The target is a DUF4326 domain-containing protein.

Target sequence: MPTRIQRRRTRGWRMPSGAVYVGRGSRWGNPYRVARVGGGYVVEGPGWCSSHESRVEAHQVAVDRYRVWAVHQSGFVDQARARLAGCDLACWCAPGVPCHADVLLVVANTE

Starting minibinder sequence: SVKKLAERIAKEAPKYFAKLGGMGKDLFKIFLRRKYDPLFSMNMFKNLAEEARKRGDEELAEIFERYAKEYEKLLA

Structure prediction before any mutation:
């Protein structure tokens, strides 16, 4: 089963063979950002702004927005299946933090 | 137009964002980045109105609600 992996900046870390980077700057990146504002968090992106006290909740909302946004991009499902099926997906998100890579894993590897 | 509304609000709103303190400064920067997205801006001002009400500042809440309604009319 393909899994999500955390890309790291530590010395000696390398992208595993066959893994695909899906974070910011790639064609798969999530346009919804989580920003720390005051003592809380804001999710902001195309057509969306929401405020949250919990970091995990803010990241979950960003992922939920990605799920909705991505399916409106032409050819998203077909391209995810063609390019990401069977591949581990790398992003900067720590384990346990909701990440749009989780959406991509499902879309690319299910019918 | 969305551009005319966004530029007017960008000129008027700094004093209202300032009433939210450091949070307001951060949110104003986010507004400036996305002010030409009317759906984003409508949702942002709805959230800001709710924040103002939570603080007990009903006058500020009404101002942010008016901004949200102005953007909403452009989306109709």
């Amino acid at each position: 089963m393909p899994t999500r992996i955390q890309r790291r900046r530590t010395r000696g870390w390398r992208m595993p063979s066959g893994a695909v980077y899906v974070g910011r700057g790639s064609r798969w990146g999530n346009p919804y950002r989580v920003a720390r504002v005051g003592g809380g968090y804001v999710v902001e992106g195309p057509g969306w702004c929401s405020s949250h006290e919990s970091r995990v909740e803010a990241h979950q909302v960003a992922v939920d927005r990605y799920r909705v946004w991505a399916v409106h991009q032409s050819g998203f499902v077909d391209q995810a299946r063609a390019r990401l099926a069977g591949c581990d997906l790398a992003c900067w998100c720590a384990p346990g933090v909701p990440c749009h890579a989780d959406v991509l894993l499902v879309v690319a590897n299910t019918e | 137009s969305v551009k005319k509304l966004a530029e007017r609000i960008a000129k008027e709103a700094p004093k209202y964002f300032a009433k939210l303190g450091g949070m307001g400064k951060d949110l104003f920067k986010i507004f400036l980045r996305r002010k030409y997205d009317p759906l984003f801006s409508m949702n942002m001002f709805k959230n800001l109105a709710e924040e103002a009400r939570k603080r007990g500042d009903e006058e500020l809440a009404e101002i942010f609600e008016r901004y949200a309604k102005e953007y909403e009319k452009l989306l109709a």

All structures and binding changes described here are computed rather than measured, and reflect how a structure prediction rates each variant's interface.

What happens when Phe40, in the binder's third helix, is enlarged by F40W?

Result: The design ranks far worse than the starting sequence, which remains the baseline. Phe40 rests against the target's Glu44, Gly47, Trp48 and Cys49, whereas the tryptophan variant cannot be placed reliably on the target. The larger ring may not fit this space.

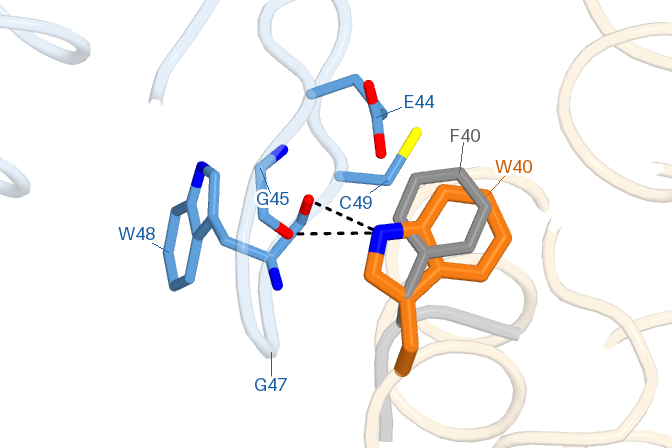
F40W is shown with the old side chain in gray, the new one in orange, and target residues Glu44, Gly45, Gly47, Trp48 and Cys49 in blue. Dashes in these pictures mark polar contacts in a single prediction; the discussion ignores those that don't recur across predictions.

How does a small polar residue, F40N, fare at the same position?

Result: This mutation is predicted to be damaging and is dropped. Asn40 still touches target Gly47 and hydrogen-bonds to the backbone of Gly45 and Trp48, but the ring's packing on Glu44, Trp48 and Cys49 is gone. Binder Asn43 also loses its hydrogen bond to target Gly47. The new polar contacts apparently cannot replace a broad aromatic surface.

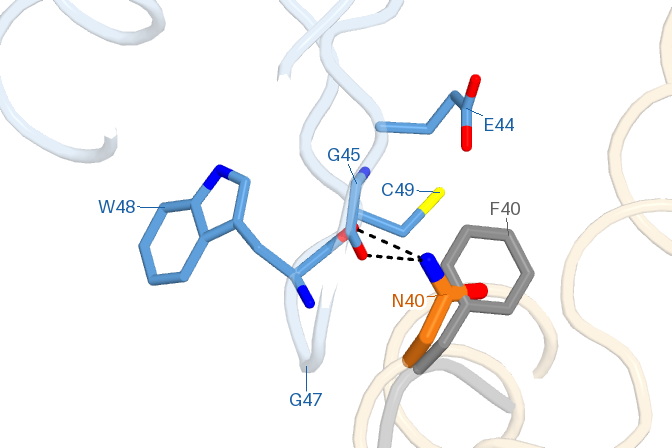
F40N is drawn with target Gly45, Gly47 and Trp48.

What does R34N do in the binder's second helix?

Result: The design ranks better and becomes the baseline. Arg34 packs against target Glu44 and Gly45 and forms a salt bridge with Glu44. Asn34 makes a hydrogen bond to that glutamate instead, and binder Ile30 gains contact with target Val42. Since binder Arg33 already pairs with Glu44, a compact neutral partner may suit it better than another long, positive one.

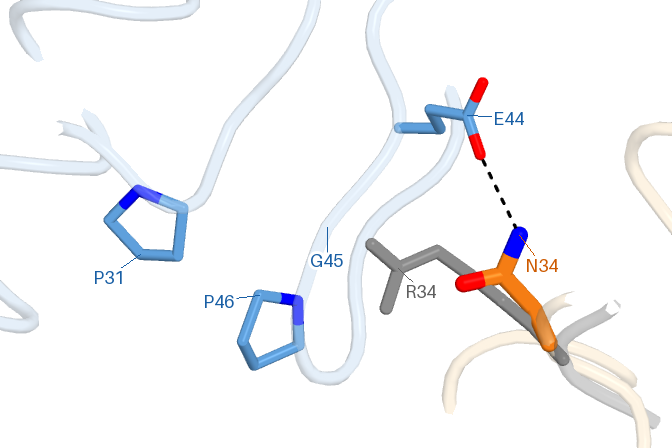
R34N appears with target Glu44, Gly45 and Pro46.

With Asn34 in place, what is the effect of F40W?

Result: A much weaker binder is expected, so Phe40 stays. The binder adopts another pose, in which Trp40 lies against target Asp102, Val103 and Val106 rather than the stretch from Glu44 to Cys49. In both backgrounds, then, tryptophan seems a poor fit for the original site.

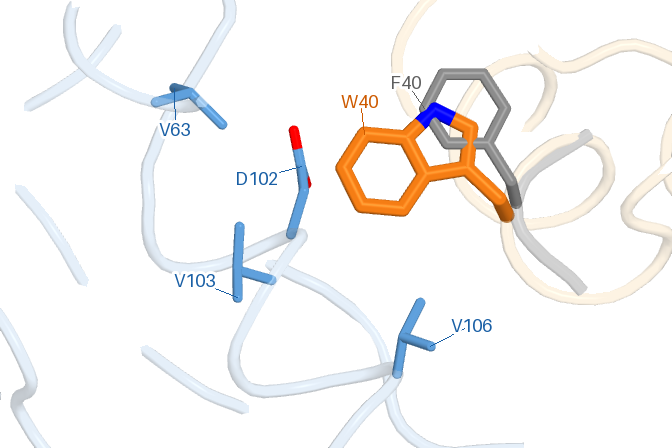
F40W is shown with target Asp102, Val103 and Val106, with the baseline overlaid on the variant.

What follows from L39S, in the binder's third helix?

Result: It ranks worse, and leucine is retained. Both Leu39 and Ser39 touch target Gly47, so the contacts alone do not explain the difference. Leucine may cover the glycine's backbone more fully than a small polar side chain can.

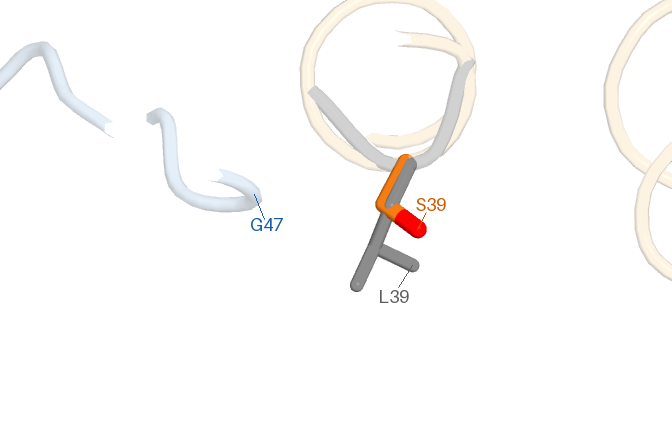
L39S is drawn beside target Gly47.

How does the design respond to D37S, in the loop between the binder's second and third helices?

Result: The mutation is predicted to be severely damaging and is set aside. Asp37 hydrogen-bonds to the backbone of target Gly47, while the serine variant yields no dependable bound structure. Serine can form hydrogen bonds too, but it may lack the reach or charge needed here.

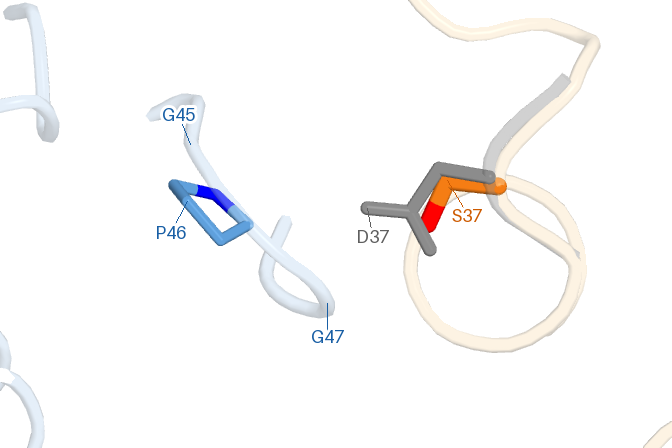
D37S is overlaid on the baseline pose, with target Gly45, Pro46 and Gly47.

What about reversing that residue's charge with D37R?

Result: This design also ranks far worse, leaving Asp37 in place. Its position on the target is again uncertain. A carboxylate can accept a hydrogen bond from a backbone amide and arginine's side chain cannot, so both substitutions suggest that the link to target Gly47 depends on aspartate's particular shape and chemistry.

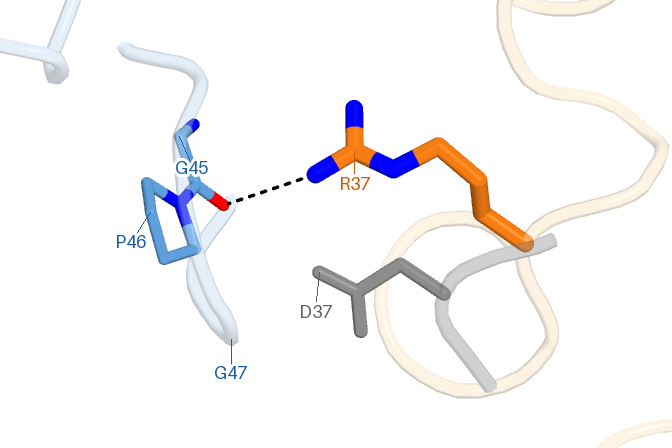
D37R appears with target Gly45, Pro46 and Gly47.

What happens when I30Y puts an aromatic ring on the binder's second helix?

Result: The variant is expected to be a far weaker binder and is not kept. Ile30 sits against target Val42 and Glu44, but Tyr30 meets Gln60 and Pro98 in a different binding arrangement. The ring is probably too bulky for the spot where the helix meets the target's strand.

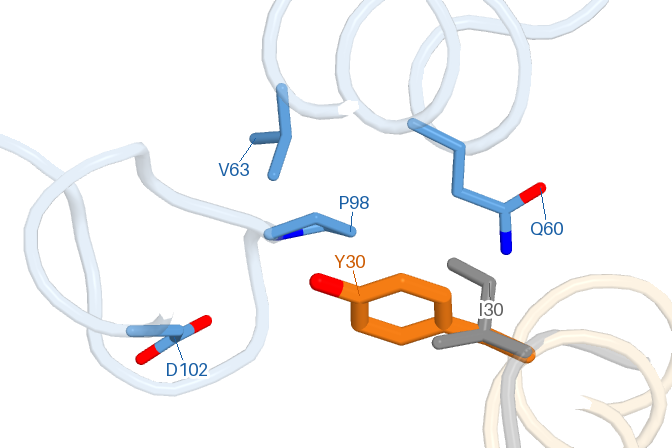
I30Y is shown with target Gln60 and Pro98, with the baseline overlaid on the variant.

How does F40M, which brings a flexible nonpolar side chain, compare with the baseline?

Result: It ranks worse and is discarded. The binder shifts, and Met40 only grazes target Arg67 and Val106, giving up phenylalanine's contacts around Trp48. Hydrophobicity alone appears insufficient at this position.

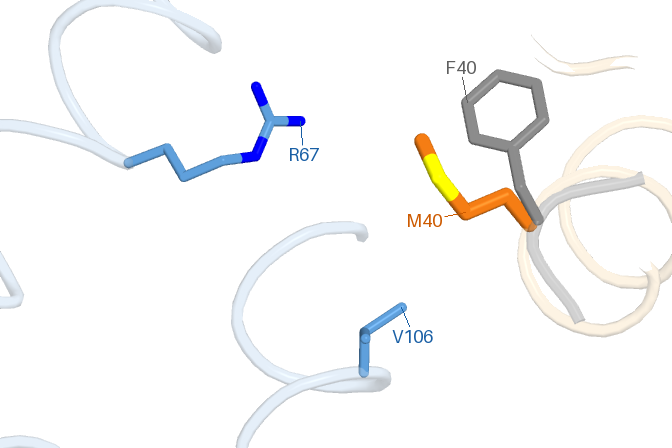
F40M is drawn with target Arg67 and Val106, with the baseline superposed.

And what of a branched nonpolar side chain, F40L?

Result: Weaker binding is predicted, and the baseline stands. The pose changes here too, leaving Leu40 in only faint contact with target Val106. Taken together, the substitutions at position 40 suggest that the site favors a flat ring of phenylalanine's size.

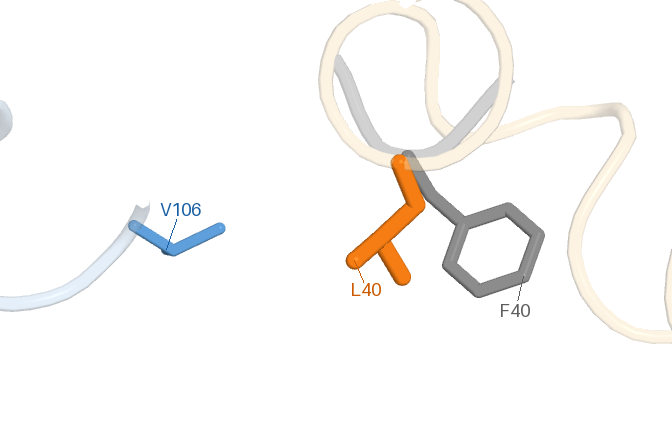
F40L appears with target Val106, with the baseline superposed.

What does M23I change in the binder's second helix?

Result: The mutation is predicted to be advantageous and joins R34N in the baseline. Whereas Met23 only brushes target Val37, Ile23 packs against Val37, Gly39 and Val42. Other contacts adjust: binder Leu27 moves to target Ser51, binder Ile30 moves to target Cys49, and binder Arg33 is no longer close to the target's own positively charged Arg33. The stiffer, branched isoleucine may settle more readily against the valines.

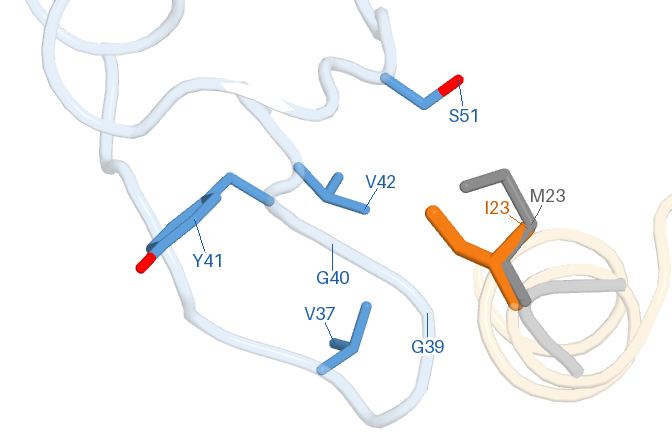
M23I is shown with target Val37, Gly39 and Val42, with the preceding binder overlaid.

What is the effect of removing the charge of binder Arg33 through R33M?

Result: The design ranks far worse, so arginine stays. Methionine cannot form the salt bridge to target Glu44, and no trustworthy pose emerges. That charge pair probably helps to position the second helix.

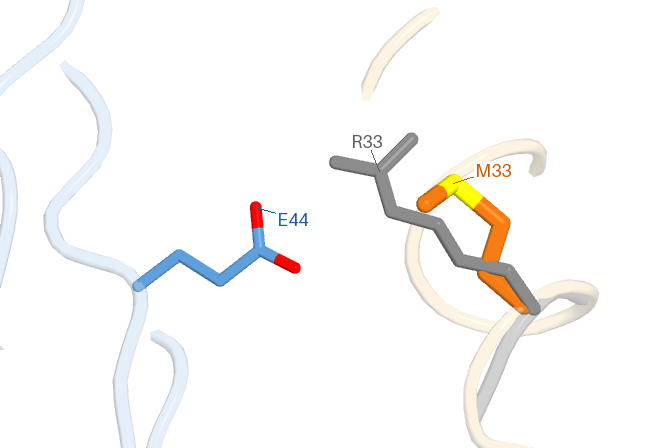
R33M is overlaid on the baseline pose beside target Glu44.

How does a charge reversal in the binder's third helix, E51K, fare?

Result: It is predicted to be tolerated, ranking about level with the baseline, and is not carried forward. Glu51 scarcely reaches target Ser51, whereas Lys51 hydrogen-bonds to it, and binder Ile23 picks up target Gly40. A hydrogen bond at the rim of an interface may add little because water competes for the same groups.

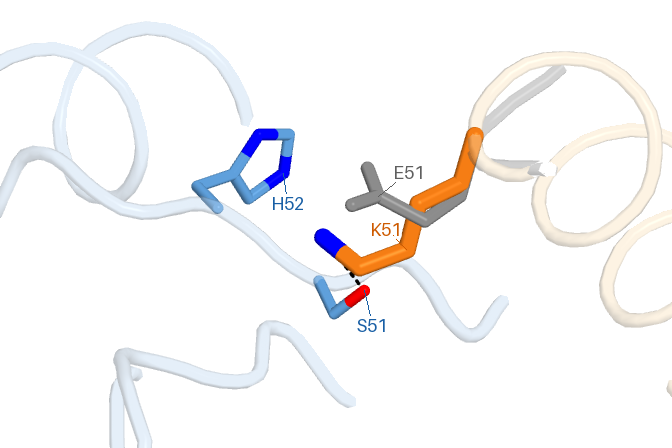
E51K is drawn with target Ser51 and His52.

What comes of M44L, also in the binder's third helix?

Result: Much weaker binding is expected, and Met44 is kept. Both side chains pack on target Cys49, but with leucine, binder Asn43 loses its hydrogen bond to the backbone of target Gly47. Binder Leu27 and Ile30 return to target Val37 and Val42, and the two Arg33 residues draw close again. Leucine's branching may disturb how the helix sits, though these contacts do not clearly account for so large a drop.

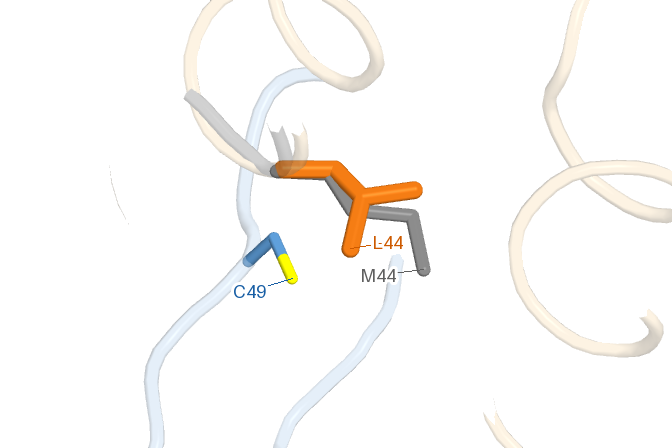
M44L appears beside target Cys49, with the baseline superposed.

What happens when N47V replaces a polar residue in that helix with a nonpolar one?

Result: The design ranks better, and the mutation enters the baseline. Asn47 touches target Trp48 and Ser50 and hydrogen-bonds to the backbone of Cys49, while Val47 simply rests on Ser50. Binder Asp26 loses contact with target Val37, and binder Leu27, Ile30 and Arg33 shift as they do with M44L, so those shifts alone cannot decide the outcome. The contacts offer no clear reason for the gain, although valine may be easier to bury than an amide.

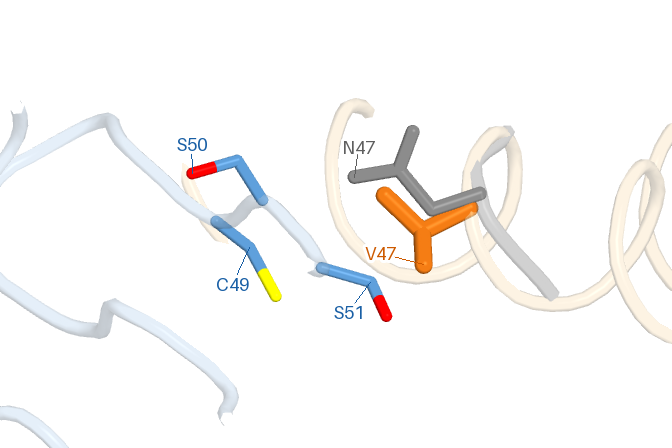
N47V is shown with target Cys49, Ser50 and Ser51, with the preceding binder overlaid.

What does shortening binder Leu39 through L39V do?

Result: The ranking is essentially unchanged, and leucine remains. Val39 keeps the contact with target Gly47. Set beside L39S, this suggests that nonpolar character matters more here than exact length.

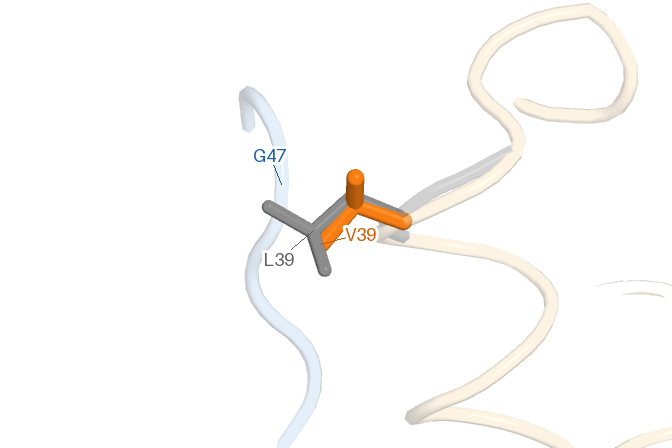
L39V is drawn beside target Gly47.

The best design overall carries M23I, R34N and N47V. It ranks far better than the starting design, and its interface is predicted with confidence.

Final sequence: SVKKLAERIAKEAPKYFAKLGGIGKDLFKIFLRNKYDPLFSMNMFKVLAEEARKRGDEELAEIFERYAKEYEKLLA

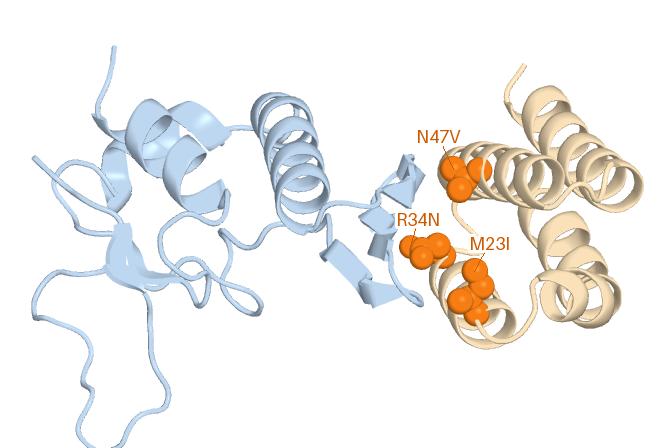
The whole final complex shows the target in pale blue and the binder in pale orange, with the side chains from M23I, R34N and N47V as orange spheres.

The predictions favor a binder that lays two helices against the target's strands and loops from Val37 to Ser50. On the binder's second helix, branched nonpolar residues at positions 23, 27 and 30 cover target Val37 and Val42, while a positive Arg33 and a neutral Asn34 share target Glu44. Binder Asp37 and Asn43 supply hydrogen bonds to the backbone of target Gly47. On the third helix, the preferred residues are leucine or valine at 39, phenylalanine at 40, methionine at 44 against target Cys49, and valine at 47 against target Ser50.

The changes predicted to cost most are bulkier rings at binder positions 30 and 40, loss of Arg33 or Asp37, and leucine at 44. Non-aromatic replacements for Phe40 and serine at 39 carry smaller predicted penalties but are also best avoided.